Engineer: Which surface of the target does this nanobody cover? The target is a DUF4893 domain-containing protein from Alphaproteobacteria.

Target sequence: MSALLAISLVAATAPAPSPLFAAFKAACFDLKTSDGESAFDKVAPAAKAAGWTEVAEADADPRIAGIVAKGREAMREEEPDAQVSGQVFRHSFDGRTAWLVTSRFVAKEGYWGDGCRAYDLDLPAAPPREEIDGWVGSAPTGVQASGTATKRLWEPWQKGVSLEITYVPRDHPLGTSYGIQGLVLVSQSIGGF

Starting nanobody: QVQLVESGGGLVQPGGSLRLSCAASGFNFKDFIMNWVRQPPGKGLEWVSGILGEAGWIIYADSVEGRFTIIRDNDKKMVYLQMTSLKTEDTAVYYCAREPVWFLFRRPGGFNVEGQGTQVTVSS

The two are predicted to dock like this:
């Protein structure tokens, strides 16, 4: 009697600070293949499977629509001949609407950048940093703080993919002047070099 | 074309003061977070301070908080770093660096250095 059973043990991750984190990871963790190619085409299907609903930019919260419009403008200023694309999604957690914004540019020379951003614009307080870092599974490689506004960076989050987690208090000038407030989760990758 | 021109460095004694300047051109200055980064001798880039446009979000590295002040003038497209209580550890080439406020893509690997920098030497 010889049955060889391979038991795969998946390491447990720490609980997410909120449901937004899991929904973000489901859409945004796998931006790059192991071979270094873009996986951007998989983001929208993964987002929909995680409960995100695509919406027209005009139907998004005005703060989100403003961020998307200004981001598109900034990309075109930096890379005038680049192809630029992206989508906006909505989800709901605990009576608040959350937003996912995806973006891609492809430069004329062939290098590319992919971005995946989740927003909880009205979250009243930052999640505790120990819960954030525990969920990520490592200490951040960069931290910035100004009063209660914080930014935590992992470079990498995984091979070829960075993570940035930012909290901006409601009365902070980023919100009042730029529409960037609450909790923001960002993953990014580049390639084509 | 984008230009960032740093100036105001020099030789100064410990405890002394300097004011660095960064003249910016060729981009929509108000739409960028402006940063100071430095490169100590034989080391990599180290972030020093950042300032968001007219919104006034100002952030310092722990090592310089209370000693350095970042200042921005959107009309003149200038960023300044007022340094006081200088230490030998502050010896470095100082660069300003830009980061788009609304860029939906942030470059991995940190800051792009686009200027020549300005040398600060703190020595008795």
């Amino acid at each position: 009697m010889s049955a060889l059973l391979a038991i795969s043990l998946v390491a447990a991750t720490a609980p997410a600070p909120s449901p937004l984190f899991a929904a973000f990871k489901a859409a945004c963790f796998d931006l790059k293949t192991s071979d270094g190619e873009s996986a951007f085409d998989k983001v929208a299907p993964a987002a929909k499977a995680a409960g995100w609903t695509e919406v027209a930019e005009a139907d998004a919260d005005p703060r989100i629509a403003g961020i998307v419009a200004k981001g598109r403008e900034a990309m075109r200023e930096e890379e005038p001949d680049a192809q630029v694309s992206g989508q906006v999604f909505r989800h709901s957690f605990d009576g608040r609407t959350a937003w996912l914004v995806t973006s891609r540019f492809v430069a004329k020379e062939g290098y590319w950048g992919d971005g995946c951003r989740a927003y909880d614009l009205d979250l009243p307080a930052a999640p505790p940093r120990e819960e954030i870092d525990g969920w990520v599974g490592s200490a951040p490689t960069g931290v910035q703080a100004s009063g209660t506004a914080t930014k935590r960076l992992w470079e990498p989050w995984q091979k070829g993919v960075s993570l940035e987690i930012t909290y901006v208090p409601r009365d902070h000038p980023l919100g009042t002047s730029y529409g960037i407030q609450g909790l923001v989760l960002v993953s990014q990758s580049i390639g084509g070099f | 074309q984008v230009q960032l021109v740093e100036s105001g460095g020099g030789l100064v004694q410990p405890g002394g003061s300097l004011r660095l300047s960064c003249a910016a051109s060729g981009f929509n200055f108000k739409d960028f977070i402006m940063n100071w980064v430095r490169q100590p001798p034989g080391k990599g880039l180290e972030w020093v301070s950042g300032i968001l446009g007219e919104a006034g979000w100002i952030i310092y590295a722990d090592s310089v908080e209370g000693r350095f002040t970042i200042i921005r003038d959107n009309d003149k497209k200038m960023v300044y770093l007022q340094m006081t209580s200088l230490k030998t550890e502050d010896t470095a080439v100082y660069y300003c660096a830009r980061e788009p406020v609304w860029f939906l893509f942030r470059r991995p690997g940190g800051f792009n250095v686009e200027g020549q920098g300005t040398q600060v030497t703190v020595s008795s």

Analyst: It covers a patch of helices, strands and nearby loops. Structures and outcomes alike are computed, with no experiment behind them. Numbering runs sequentially along each chain, without an antibody scheme.

Engineer: What does the binder change p.Val101Ala do?

Analyst: It is expected to reduce affinity, so the start remains the running best. Neither design can be placed reliably on the target, leaving no contacts to explain the difference.

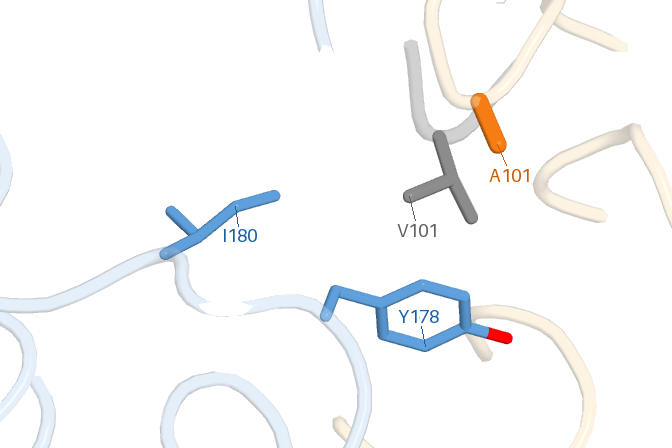
The change p.Val101Ala near target Tyr178 and Ile180, with the old side chain gray, the new one orange and target residues blue. These views use one predicted model apiece and draw its polar contacts as dashes; some don't hold up in repeat predictions, and the text doesn't count them.

Engineer: And p.Leu52Val?

Analyst: Affinity is expected to rise, and this candidate becomes the running best. The binder now takes a credible pose, with Val52 against target Leu174. The shorter hydrophobic side chain may fit better beside that helix.

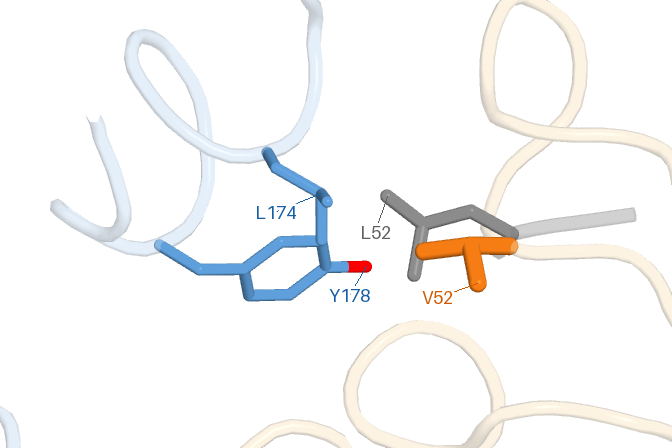
The change p.Leu52Val near target Leu174 and Tyr178.

Engineer: What about p.Pro100Asn?

Analyst: That is expected to reduce affinity, so proline stays. Pro100 rests on target Ala74, while the asparagine candidate has no dependable pose. In this background, the loop may need proline's rigidity.

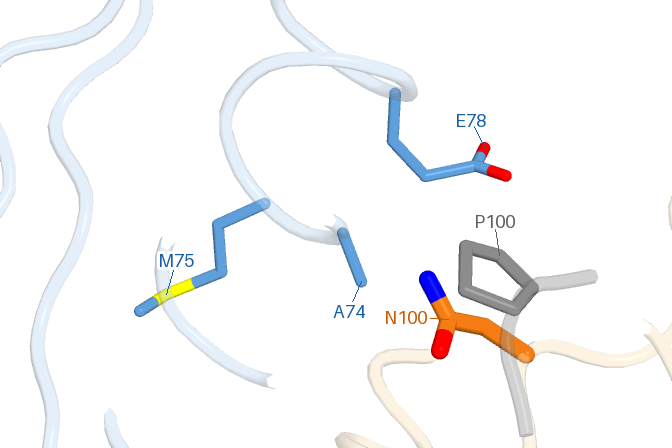
The change p.Pro100Asn near target Ala74, Met75 and Glu78.

Engineer: How does p.Pro108Asn fare?

Analyst: Expected affinity falls, and the change is dropped. Pro108 lies against target Tyr111, Ile190 and Phe193. With asparagine the placement becomes uncertain, perhaps because a polar amide suits that hydrophobic cluster poorly.

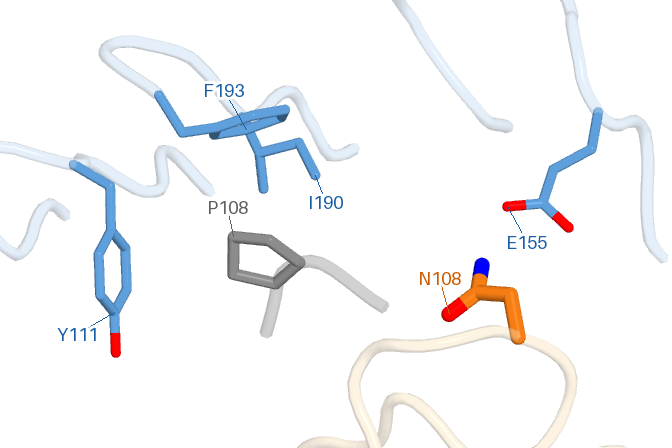
The change p.Pro108Asn, overlaid on the earlier pose, near target Tyr111, Ile190 and Phe193.

Engineer: And p.Arg106Trp?

Analyst: It is expected to reduce affinity, so arginine stays. Arg106 forms salt bridges with target Glu155 and Glu164. Tryptophan cannot pair with those charges, which may explain why this candidate lacks a reliable pose.

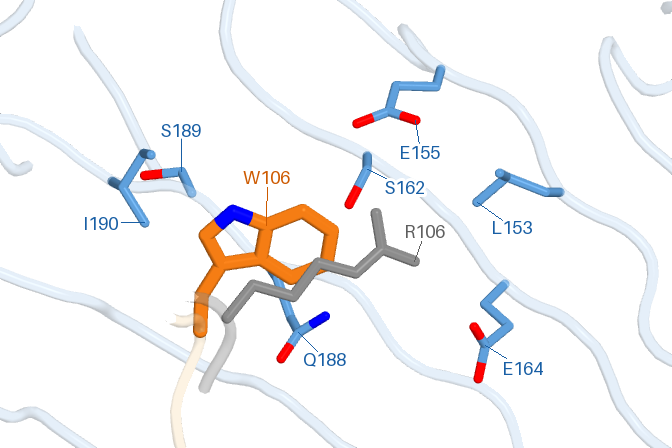
The change p.Arg106Trp near target Glu155 and Glu164.

Engineer: What comes of p.Gly56Ile?

Analyst: It is expected to enhance affinity and joins Val52 in the running best. Glycine only grazes target Ser146 and Pro173. Ile56 packs against target Pro173 and Leu174, plausibly filling empty space, and its backbone hydrogen-bonds to Ser146. Binder Asp31 also gains a salt bridge with target Lys70, although some packing elsewhere is lost, including Val52 against Leu174.

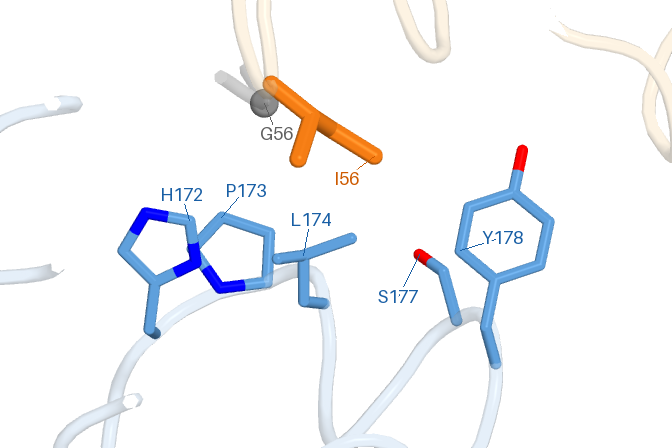
The change p.Gly56Ile near target Pro173, Leu174 and Tyr178.

Engineer: And p.Asp31Pro?

Analyst: A large reduction in affinity is expected, so aspartate stays. Proline removes the charge that pairs with target Lys70 and restricts the backbone. Either could contribute to the uncertain pose.

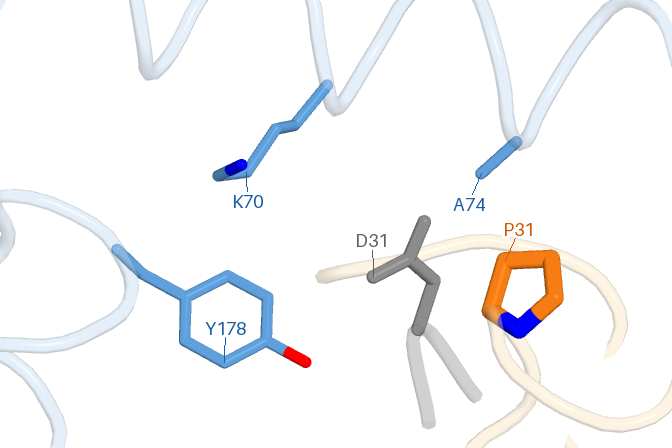
The change p.Asp31Pro near target Lys70, Ala74 and Tyr178.

Engineer: What about p.Ile59Gln?

Analyst: Expected affinity is about the same, and the running best keeps isoleucine. Both side chains lie against target Gln144. Glutamine adds a hydrogen bond to it, but that may only repay the cost of shedding water.

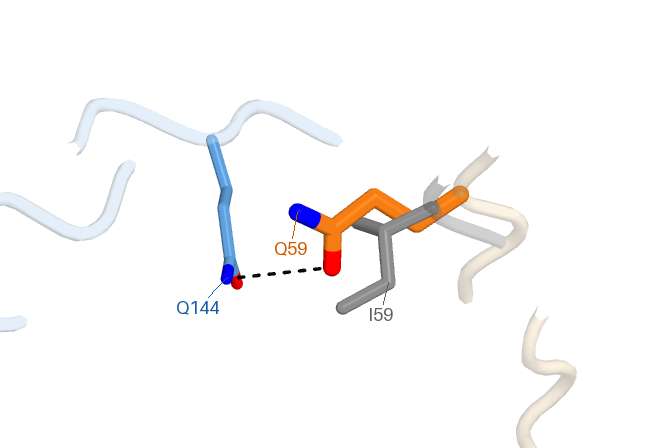
The change p.Ile59Gln near target Gln144.

Engineer: How does p.Leu104Tyr compare?

Analyst: It is expected to enhance affinity and is carried forward. Leucine just brushes target Arg117 and Gln188, whereas the backbone of Tyr104 hydrogen-bonds to both. Neighbouring binder Phe103 gains packing against target Val68, Gly71 and Val101, suggesting that tyrosine seats this stretch of loop better.

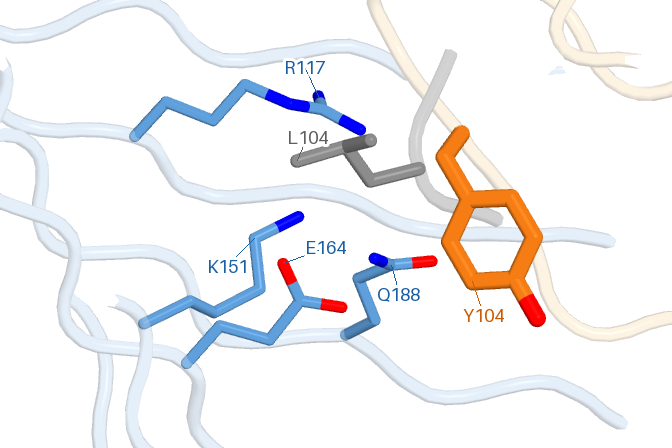
The change p.Leu104Tyr near target Arg117, Glu164 and Gln188.

Engineer: And p.Phe103Trp?

Analyst: Affinity is expected to drop, so phenylalanine stays. Tryptophan keeps the contacts with target Val68, Gly71, Val101, Ser103 and Arg117 and adds Arg72. However, binder Tyr104 loses its bond to target Gln188, and binder Arg107 leaves target Glu78. The larger ring may displace its neighbours.

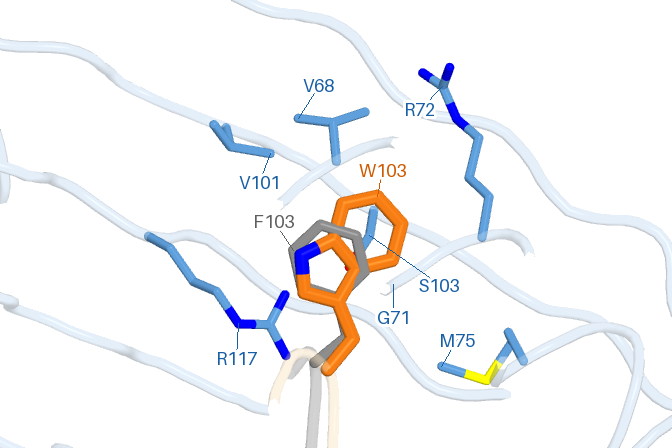
The change p.Phe103Trp near target Val68, Arg72 and Arg117.

Engineer: What does p.Asp31Gln do?

Analyst: It is expected to reduce affinity sharply and is set aside. The salt bridge with target Lys70 gives way to a hydrogen bond with target Glu73. Binder Phe103 also loses packing, though binder Phe105 gains some. Together with the proline result, this suggests that the negative charge matters.

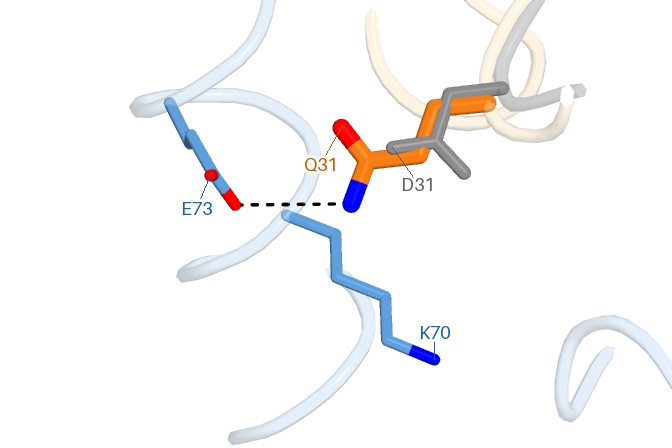
The change p.Asp31Gln near target Lys70 and Glu73.

Engineer: And p.Trp57Asn?

Analyst: Expected affinity falls steeply, so tryptophan stays. Its rings spread across target Gln144 to Ser146, Ala149 to Lys151, and Leu174. Asparagine is probably too small to cover that surface, and no trustworthy pose emerges.

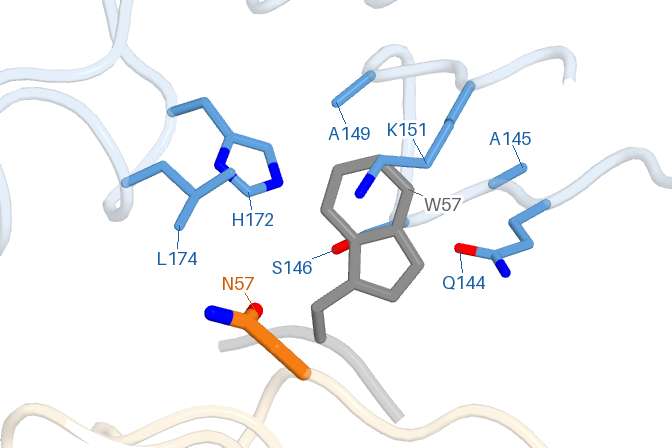
The change p.Trp57Asn, overlaid on the earlier pose, near target Gln144, Lys151 and Leu174.

Engineer: How about p.Arg98Gly?

Analyst: Reduced affinity is expected, and arginine is retained. Arg98 leans on target Glu78, which glycine hardly reaches. Binder Pro100 and Phe103 lose packing too, so the long side chain may help support the loop that follows it.

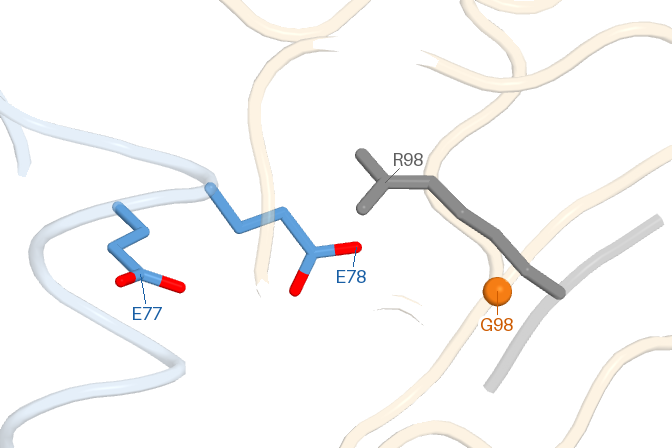
The change p.Arg98Gly near target Glu77 and Glu78.

Engineer: And p.Trp102Glu?

Analyst: It is expected to reduce affinity greatly and is not kept. Trp102 nestles among target Ile67, Lys70, Tyr178 and Ile180 and hydrogen-bonds to the backbone of Tyr178. Glutamate leaves the pose unresolved, plausibly because a smaller, charged group suits this largely hydrophobic site poorly.

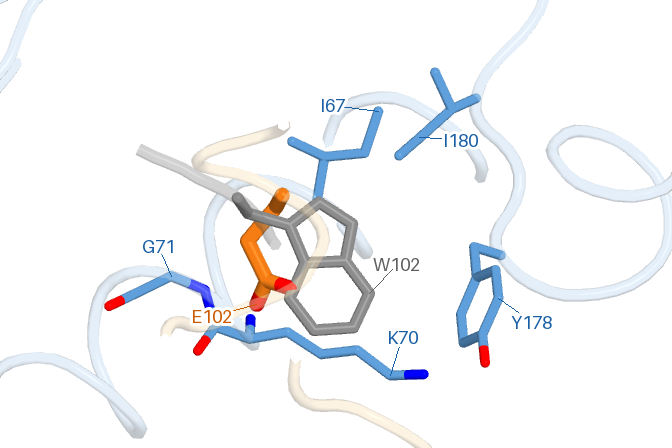
The change p.Trp102Glu near target Ile67, Lys70, Tyr178 and Ile180.

Engineer: What happens with p.Arg106Asn?

Analyst: A large loss of affinity is expected, so arginine stays. Asparagine hydrogen-bonds to target Gln188 and the backbone of target Asp114, and touches target Ile190, but gives up the salt bridge with target Glu155. Binder Tyr104 also loses its bond to Gln188. As with tryptophan here, the missing positive charge is a likely cause, despite contacts gained elsewhere.

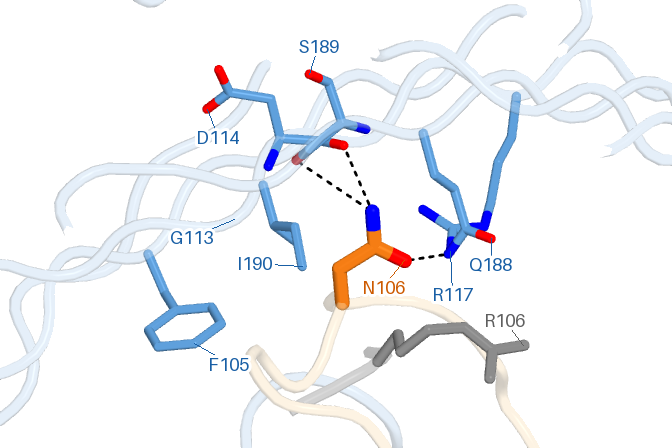
The change p.Arg106Asn, with the earlier binder overlaid on the new pose, near target Asp114, Gln188 and Ile190.

Engineer: And p.Pro100Asn on the present running best?

Analyst: Here it is expected to enhance affinity, and it is adopted. Proline packs against target Ala74 and Glu78. Asparagine keeps the Ala74 contact, hydrogen-bonds to the backbone of target Gly71, and bonds to Glu78 through its own backbone. Binder Arg98 and Trp102 gain hydrogen bonds too, although binder Tyr104 and Arg107 lose contacts and binder Asp31 nears the like charge of target Glu77. Ile56 and Tyr104 are both absent from the earlier asparagine candidate, so either or both may position the loop to use the amide.

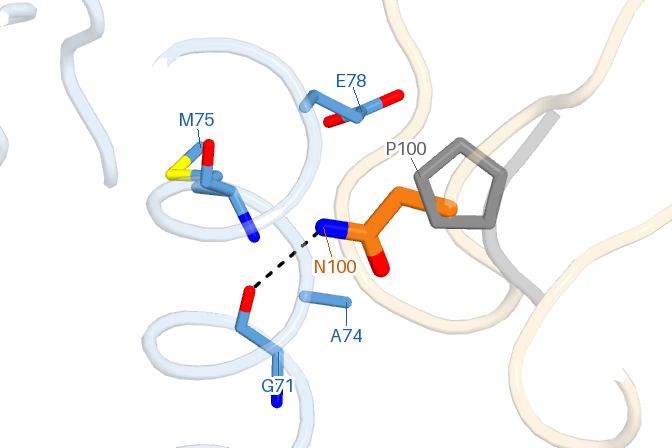
The change p.Pro100Asn near target Gly71, Ala74 and Glu78.

Engineer: What about p.Phe105Pro?

Analyst: Affinity is expected to fall sharply, so phenylalanine stays. Its ring contacts target Met75, Phe105, Gly113, Asp114 and Ile190, while proline reaches only the target's Phe105 and Gly113. The binder shifts, and its Asp31 loses the salt bridge with target Lys70. Lost bulk and a constrained backbone may both contribute.

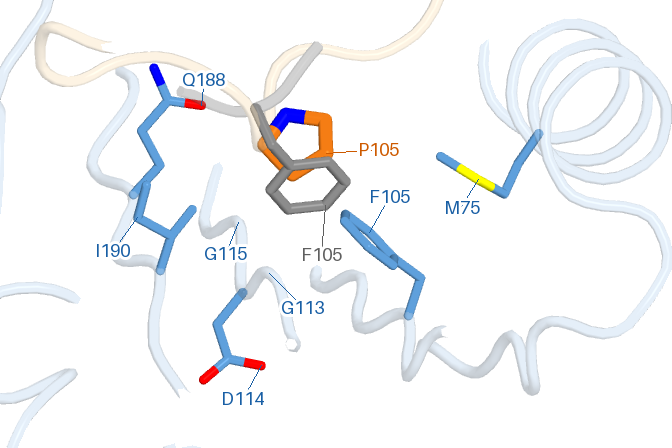
The change p.Phe105Pro near target Met75, Phe105, Gly113 and Ile190.

Engineer: And p.Trp57Val?

Analyst: It is expected to reduce affinity greatly and is discarded. Of tryptophan's broad footprint, valine retains only target Ser146 and Leu174. A hydrogen bond to target Gln144 disappears, as does the salt bridge from binder Asp31. Hydrophobicity alone seems insufficient without the large rings.

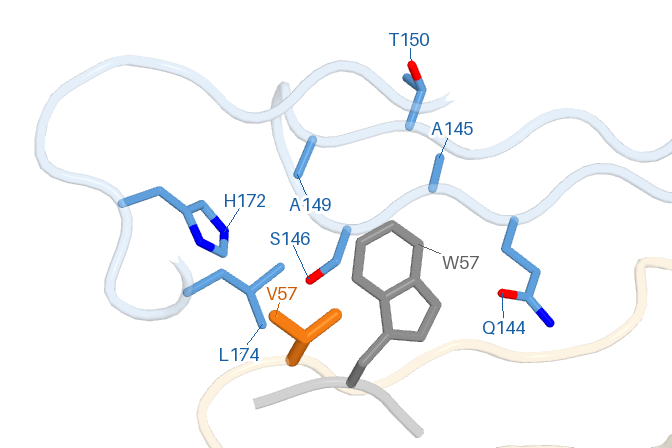
The change p.Trp57Val near target Gln144, Ser146 and Leu174.

Engineer: Which candidate ranks highest overall?

Analyst: The one carrying p.Leu52Val + p.Gly56Ile + p.Pro100Asn + p.Leu104Tyr. Its expected affinity is far above that of the start, and its interface is confidently predicted.

Its sequence: QVQLVESGGGLVQPGGSLRLSCAASGFNFKDFIMNWVRQPPGKGLEWVSGIVGEAIWIIYADSVEGRFTIIRDNDKKMVYLQMTSLKTEDTAVYYCARENVWFYFRRPGGFNVEGQGTQVTVSS

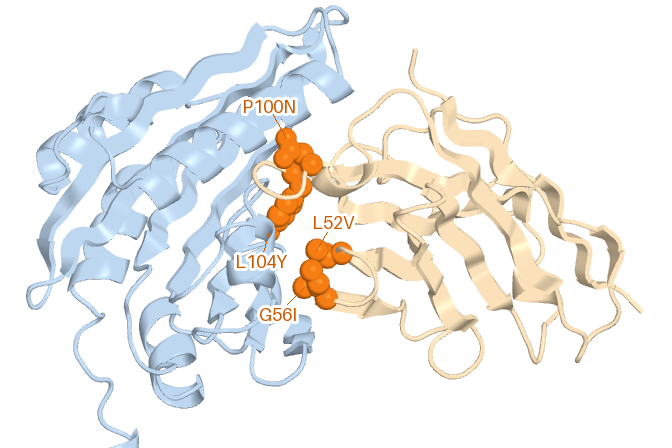
The whole complex, with the target pale blue, the binder pale orange and side chains that differ from the start as orange spheres.

Engineer: So what does this target want from a binder?

Analyst: The predictions favor aromatic anchors on the binder: Trp57 across the target's strands, Trp102 between its helices, and Phe103 and Phe105 where helix meets sheet. They also favor matched charges, with binder Asp31 facing target Lys70 and binder Arg106 facing target Glu155.

Around these, they favor a compact Val52, a space-filling Ile56, Tyr104 by the polar strand residues, Pro108 on the hydrophobic cluster and a long Arg98. Asn100 is favored only in the background containing Ile56 and Tyr104, and binder position 59 accepts isoleucine or glutamine. They argue against shrinking the anchors, neutralizing either salt bridge, trimming binder Val101 to alanine or enlarging Phe103 to tryptophan.